Our target is the flavoprotein dodecin, with this sequence: MNTVSHVYKILEVVGSSTLSSDDAIRNAIATASVSVKNLNWYEVVEHRGHINDGEIGHFQVTVRIGFRLDDKE

We start from this 81-residue minibinder: SPPPLSLAEIKRRFAKVAEVMGLRGQFDQISEEEFRRVLRRALAILDTPEGEVTEDNILSVLANMAGVFKALIAEKEAAAQ

Predicted complex (target, then binder):
Amino acid sequence: MNTVSHVYKILEVVGSSTLSSDDAIRNAIATASVSVKNLNWYEVVEHRGHINDGEIGHFQVTVRIGFRLDDKE
Amino acid sequence: SPPPLSLAEIKRRFAKVAEVMGLRGQFDQISEEEFRRVLRRALAILDTPEGEVTEDNILSVLANMAGVFKALIAEKEAAAQ
């Protein structure tokens, strides 16, 4: 397999969760992994949430996910 | 302006997300009505109108559906106790 490639692409995904911001990130990464190989890192761009009646209704996290391009490019 | 994805195509893609999450069995058991509710709730969270799911936003739509779907499963499991 490719042993010297260091070229990466970035994709941006918004995840959400009623449980936590960490879970929102996990949902985003799991979803991206279906169609994108070699996910390597993520960076939180924005953390926001919906407020309902003084409570957090859900967490939303925008993440940039870095992945390594492979030989099939 | 990419064309909207059909409901069937969104469902097919979400089935793969459910599989990655180890929840494919649970996904296979939900009704069409439950699936549509999951999608509608995810779109509401994203402030995305129905019919405006495209290749440009599908990953975020599916990621939000994953969160909604996990909540639905937790609800159903609690009710079965």

Every structure and binding effect we discuss is a computational prediction, and none is measured in a laboratory.

## Candidate 1

We begin with V20A+N64V. The binder's Val20, in helix 1, rests on target Val34, while its Asn64, in helix 4, hydrogen-bonds to target Ser16 and the Val14 backbone. Predicted affinity after these substitutions is improved, so this becomes the parent sequence, the one we build on.

Ala20 only grazes Val34, and Val64 trades the hydrogen bonds for packing against Val14 and Ser16. That target strand may suit a compact nonpolar neighbour, though we cannot credit either substitution alone.

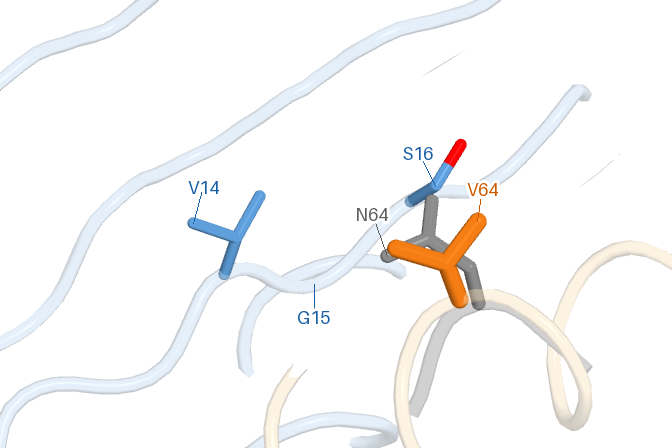
Here is N64V beside target Val14, Gly15 and Ser16, with the old side chain gray, the new one orange and the target's residues blue. Each close-up shows one of several predicted models, with close polar atoms joined by dashes; a bond that most other predictions lack is treated as absent in the text.

## Candidate 2

Next comes V17H+L46Q+V64T+K70H. In the parent sequence, Val17 touches target Thr31, Leu46 and Val64 both meet target Val14, and Lys70 forms a salt bridge with target Asp23 and a hydrogen bond to Asn27. On a quick computational pass, this set seems to hurt binding badly.

No reliable bound arrangement emerges. Making nonpolar contacts polar while removing a dependable positive charge may be too much to absorb.

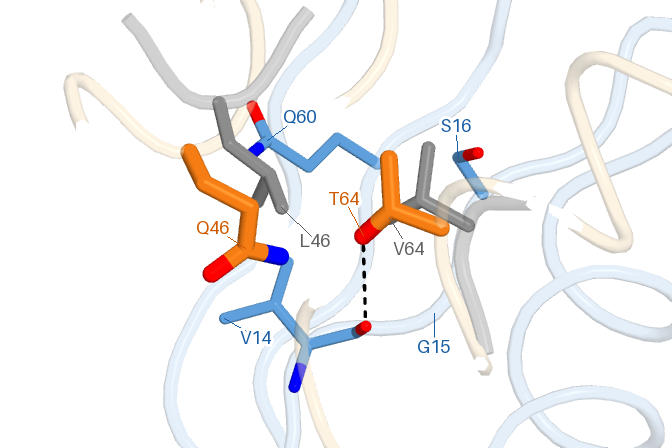
We see V64T and L46Q with target Val14, Gly15, Ser16 and Gln60.

## Candidate 3

L62Q+A71H changes helix 4, where the binder's Leu62 lies against target Thr31 and its Ala71 just reaches target Thr18. Under this variant, interaction with the target is expected to be disfavoured.

The binder's placement is too uncertain to show new contacts. Glutamine may be a poorer partner for the methyl group of Thr31, or histidine may fit awkwardly by the target's loop.

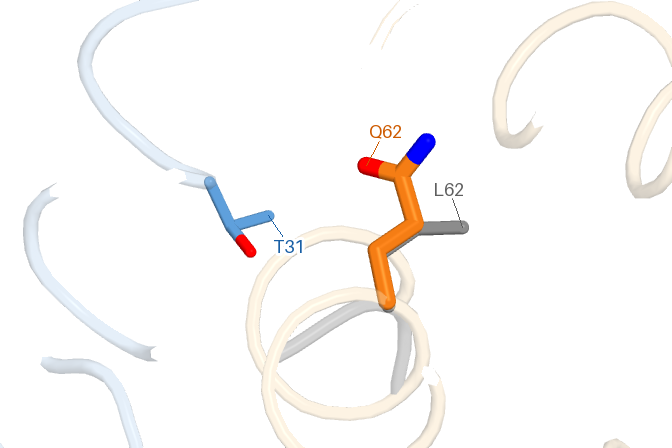
This is L62Q next to target Thr31.

## Candidate 4

Now take L46F+K70A, which replaces the leucine on target Val14 and the lysine that reaches target Asp23 and Asn27. This variant gives a large loss in predicted affinity.

We get no trustworthy complex. Alanine cannot make the lysine's polar contacts, which is one likely cost, and the rigid phenylalanine ring could be another.

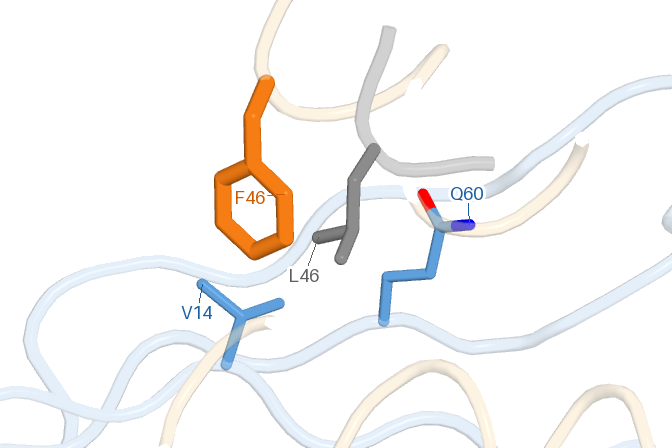
L46F appears with target Val14 and Gln60.

## Candidate 5

Consider I45T+S60T+G67S. The binder's Ile45, in helix 3, leans on target His58 and Gln60, its Ser60 hydrogen-bonds to the backbone of target Val14, and its Gly67 skims target Ser16 and Asn27. The binder bearing these substitutions is predicted to fall far short of the parent sequence.

Its position is unresolved. Positions 60 and 67 both grow where space may be tight, while position 45 loses nonpolar surface.

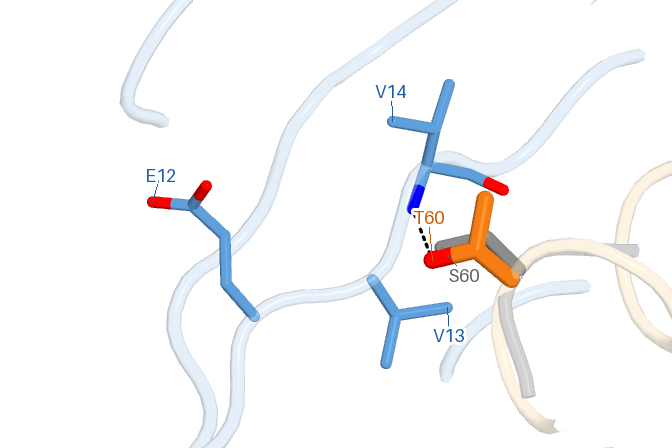
S60T is drawn beside target Glu12, Val13 and Val14.

## Candidate 6

L59I+L62A+K70R lies wholly in helix 4. Here Leu59 contacts target Leu11 and Val13, Leu62 meets target Thr31, and Lys70 pairs with target Asp23. Computed affinity after these changes is sharply reduced.

There is no dependable structure to inspect. Arginine keeps the charge and isoleucine stays hydrophobic, so their shapes may matter, or the trimming of Leu62 may be responsible.

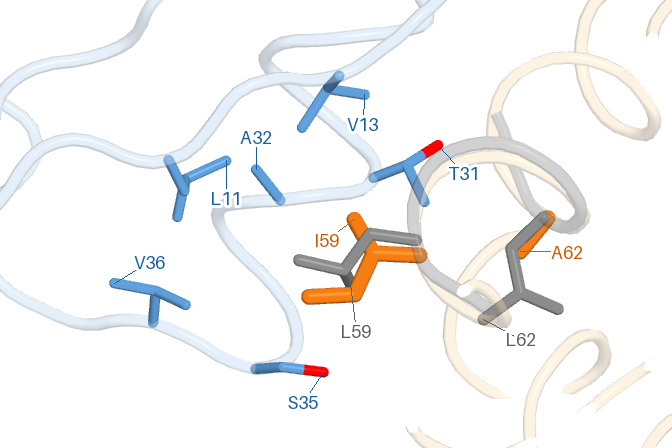
Here are L59I and L62A among target Leu11, Val13, Thr31, Ala32, Ser35 and Val36.

## Candidate 7

A18P+D47E+T48I alters one residue in helix 1 and two in the loop after helix 3, none in sustained contact with the target. At first look, the prediction is that this helps binding, and it becomes the parent sequence.

Glu47 forms a salt bridge with target Arg48, plausibly because glutamate reaches farther than aspartate. Pro18 and Ile48 make no lasting contact. Elsewhere, the binder's Met21 gains target Asn27 and its Leu59 gains target Thr31 and Ala32, while its Val17 eases off Thr31. The benefit could come from the bridge or from this resettling.

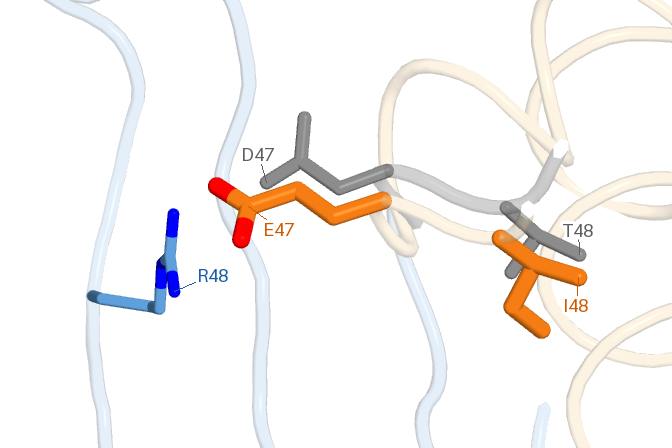
D47E and T48I are shown with target Arg48.

## Candidate 8

In L46W+A63L, we replace the leucine against target Val14 and the alanine tucked against Ala28 and Thr31 on the target's helix. With this variant, the modelled interaction is strongly disfavoured.

No clear binding mode appears. Both side chains grow, and a spot that fits alanine's methyl group may have no room for leucine, though tryptophan could also hold the surfaces apart.

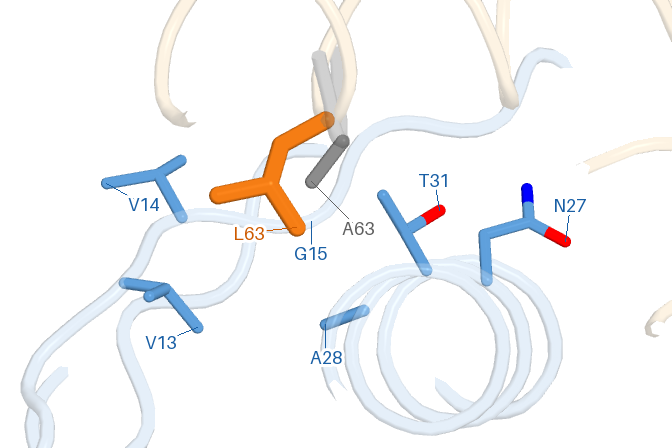
We see A63L amid target Val13, Val14, Gly15, Asn27, Ala28 and Thr31.

## Candidate 9

L59M+A63H changes that same alanine along with Leu59, which now spans target Leu11, Val13, Thr31 and Ala32. The variant brings a steep loss of predicted affinity.

The complex is too uncertain to read. A histidine ring could crowd the target's helix, but this pair does not separate its effect from the methionine's.

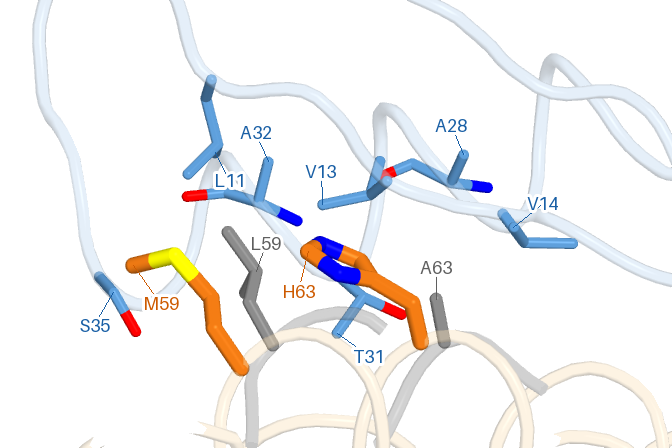
A63H and L59M appear with target Leu11, Val13, Val14, Ala28, Thr31, Ala32 and Ser35.

## Candidate 10

We turn to L62V+K70M. The binder's Leu62 now only brushes target Thr31, whereas its Lys70 still holds target Asp23 and Asn27. The binder bearing this pair greatly underperforms the parent sequence in the prediction.

We cannot assign new contacts. Methionine has much of lysine's length without its charged tip, so I suspect the missing salt bridge, although valine is also less comfortable in a helix than leucine.

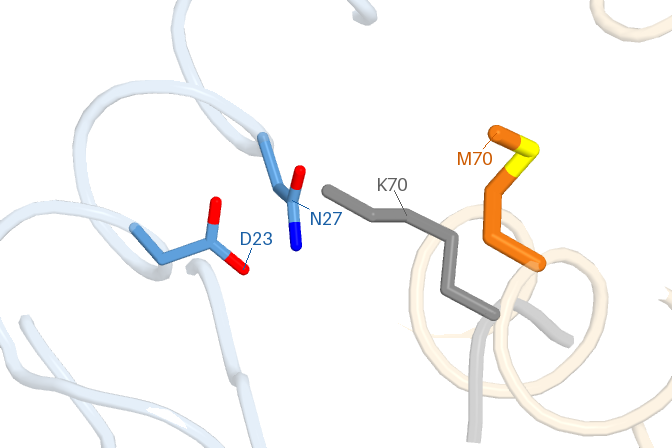
This is K70M with target Asp23 and Asn27.

## Candidate 11

G67E+K70L replaces that lysine again, together with the glycine lying lightly against target Ser16 and Asn27. Expected affinity after these substitutions is much reduced.

No convincing arrangement is found. Removing a positive charge and adding a negative one near target Asp23 could turn attraction into repulsion.

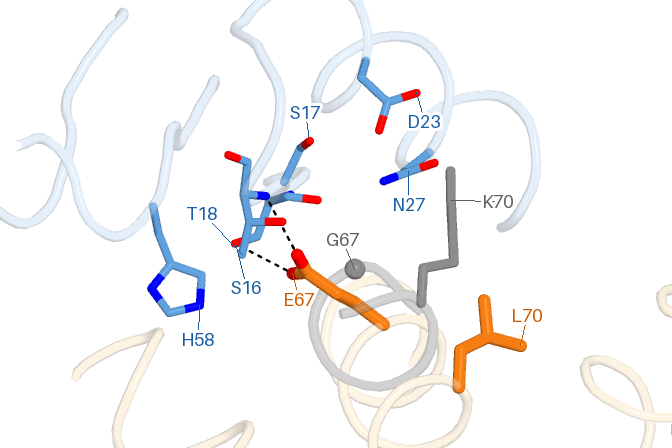
G67E and K70L are drawn with target Ser16, Ser17, Thr18, Asp23, Asn27 and His58.

## Candidate 12

Next is K16E+E47A+A63S+A66D. The binder's Lys16 rests on target Val34, its Glu47 pairs with target Arg48, its Ala63 sits against target Ala28 and Thr31, and its Ala66 grazes that threonine. A quick computed pass suggests that this hurts binding severely.

The bound geometry is unclear. Putting serine and aspartate by the target's helix may cost them their surrounding water without providing new partners.

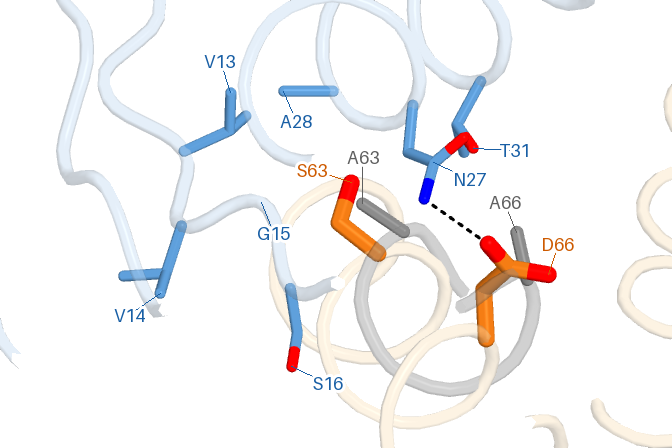
Here are A63S and A66D with target Val13, Val14, Gly15, Ser16, Asn27, Ala28 and Thr31.

## Candidate 13

V17P+S60A+A63M+G67S changes the lightly touching Val17 and Gly67 of the binder, the serine bonded to target Val14, and the alanine against target Ala28. Under this variant, interaction is predicted to be heavily disfavoured.

We lack a credible complex, but chemistry offers suspects. Proline can disturb a helix, alanine has no hydroxyl for the hydrogen bond, and methionine may overfill position 63.

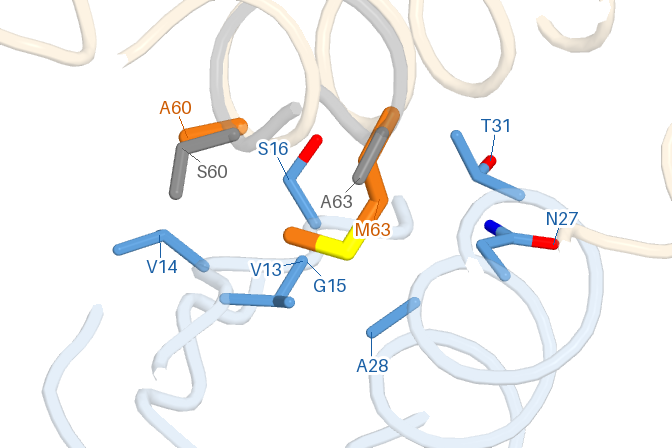
A63M and S60A, laid onto the earlier design's pose, appear with target Val13, Val14, Gly15, Ser16, Asn27, Ala28 and Thr31.

## Candidate 14

With M21Q+I45L+S60T, we alter the methionine on target Asn27, the isoleucine on target His58 and Gln60, and the serine at target Val14. This variant leads to a major predicted affinity loss.

The binder cannot be placed reliably. Threonine keeps a hydroxyl, yet both candidates carrying S60T fare badly, so its extra methyl may intrude. Both also change Ile45, which leaves the cause open.

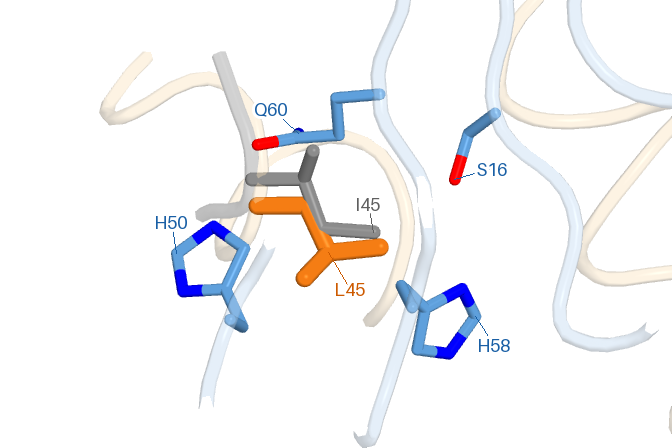
I45L is shown near target Ser16, His50, His58 and Gln60.

## Candidate 15

I45Q+L46M changes neighbours in helix 3, the first touching target His58 and Gln60 and the second target Val14. The binder bearing them is predicted to underperform the parent sequence.

Gln45 keeps His58 and hydrogen-bonds to target Ser16, but Met46 finds no stable contact. The bridge to target Arg48 disappears, as does packing by binder Met21 on target Asn27 and by binder Leu59 on target Ala32. The new hydrogen bond apparently does not repay those losses.

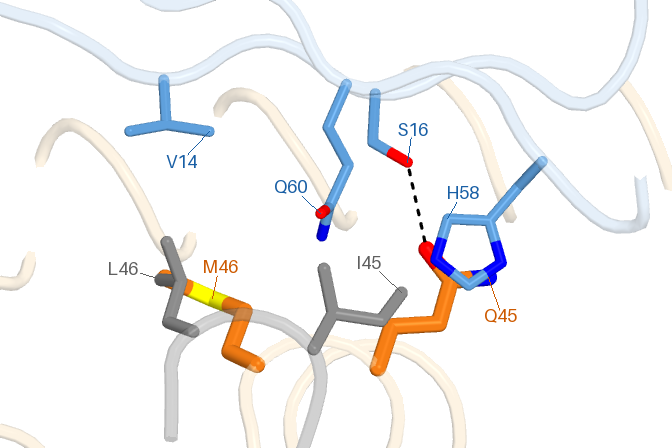
We see I45Q and L46M with target Val14, Ser16, His58 and Gln60.

## Candidate 16

K16G+L62N replaces the lysine lying on target Val34 and the leucine that skims target Thr31. Modelled affinity after this pair is greatly reduced.

Gly16 and Asn62 make only glancing contact with those partners. The binder's Val17 regains Thr31, but its Met21 leaves target Asn27 and its Glu47 loses target Arg48. Glycine removes a packing side chain, and both new residues are poor helix formers, which may loosen the binding face.

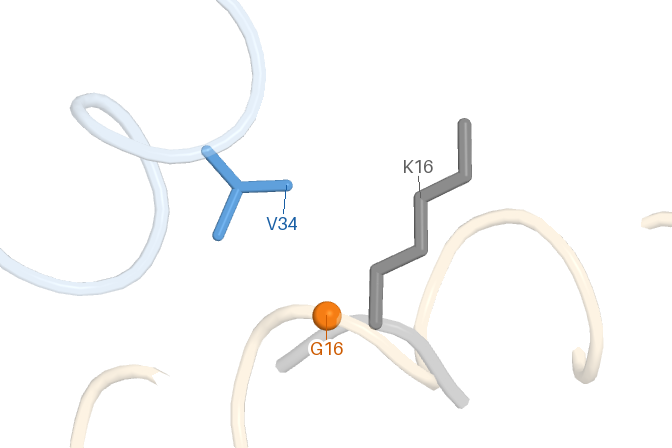
This is K16G beside target Val34.

## Candidate 17

Now consider M21L+R36Q+T54N+V68A. Of these binder residues, only Met21 consistently touches the target, at Asn27. On a quick pass, the set seems to help predicted binding, and we carry it forward as the parent sequence.

Leu21 just brushes target Asn27 and Ala30, the binder's Ala20 settles onto Ala30, and the other new residues have no steady partner. The contacts do not readily explain the gain. The bridge to target Arg48 is lost, so it appears dispensable.

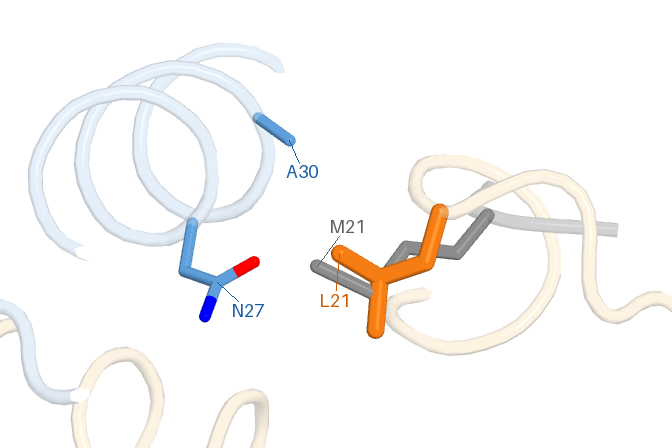
M21L appears with target Asn27 and Ala30.

## Candidate 18

S60N+K70R exchanges the serine bonded to the backbone of target Val14 and the lysine engaging target Asp23 and Asn27. Under this variant, the computed interaction is strongly disfavoured.

No well-defined complex results. Asparagine can still hydrogen-bond and arginine is still positive, which suggests that at least one of these sites depends on exact reach and shape.

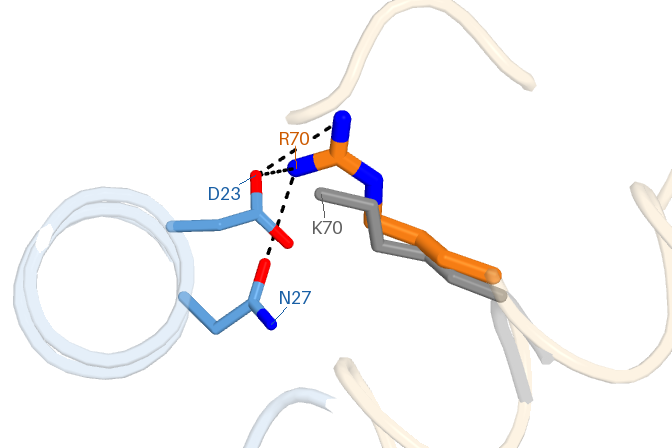
K70R is drawn with target Asp23 and Asn27.

## Candidate 19

L21F+L59M replaces the leucine grazing target Asn27 and Ala30 and the leucine spanning target Leu11, Val13, Thr31 and Ala32. This variant yields a predicted affinity gain and becomes the parent sequence.

Phe21 packs against Asn27 and Ala30, while Met59 keeps its predecessor's partners except Leu11. The binder's Val17 returns to target Thr31, its Ala20 leaves Ala30, and its Ile45 loses both packing and a backbone hydrogen bond with target Gln60. The broad ring may cover the target's helix better, though neither substitution is isolated. Since methionine is accommodated here, histidine at position 63 looks the likelier problem in candidate 9.

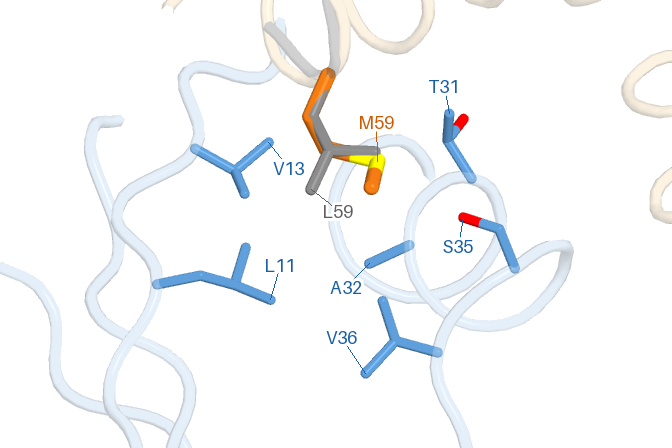
Here is L59M among target Leu11, Val13, Thr31, Ala32, Ser35 and Val36.

## What dodecin wants from a binder

Candidate 19 is our best design, with far better predicted binding than the start. It carries A18P+V20A+M21F+R36Q+D47E+T48I+T54N+L59M+N64V+V68A.

Its sequence is: SPPPLSLAEIKRRFAKVPEAFGLRGQFDQISEEEFQRVLRRALAILEIPEGEVNEDNIMSVLAVMAGAFKALIAEKEAAAQ

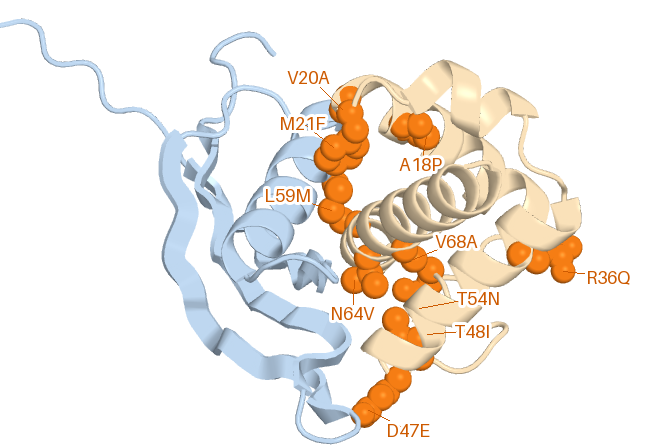
The whole final complex shows the target in pale blue and the binder in pale orange, with side chains that differ from the start as orange spheres.

The predictions favour an interface carried by binder helix 4. They favour Ser60 for its hydrogen bond to the backbone of target Val14, a small Ala63 against target Ala28 and Thr31, and Lys70 reaching target Asp23 and Asn27. Around these they favour nonpolar packing, with methionine or leucine at binder position 59 over target Val13, Thr31 and Ala32, and valine at position 64 along target Val14 to Ser16.

The flanking helices extend that surface. From binder helix 1, Lys16 meets target Val34, Val17 meets Thr31, and aromatic Phe21 covers Asn27 and Ala30. From helix 3, hydrophobic Leu46 and Ile45 rest on target Val14 and His58 respectively, and Arg41 hydrogen-bonds to that histidine.

Because every candidate combines substitutions, the warnings are inferences. The predictions argue against enlarging binder Ala63 or Gly67, against replacing its Ile45, Leu46 or Leu62, and against exchanging its Ser60 or Lys70, even for close chemical relatives.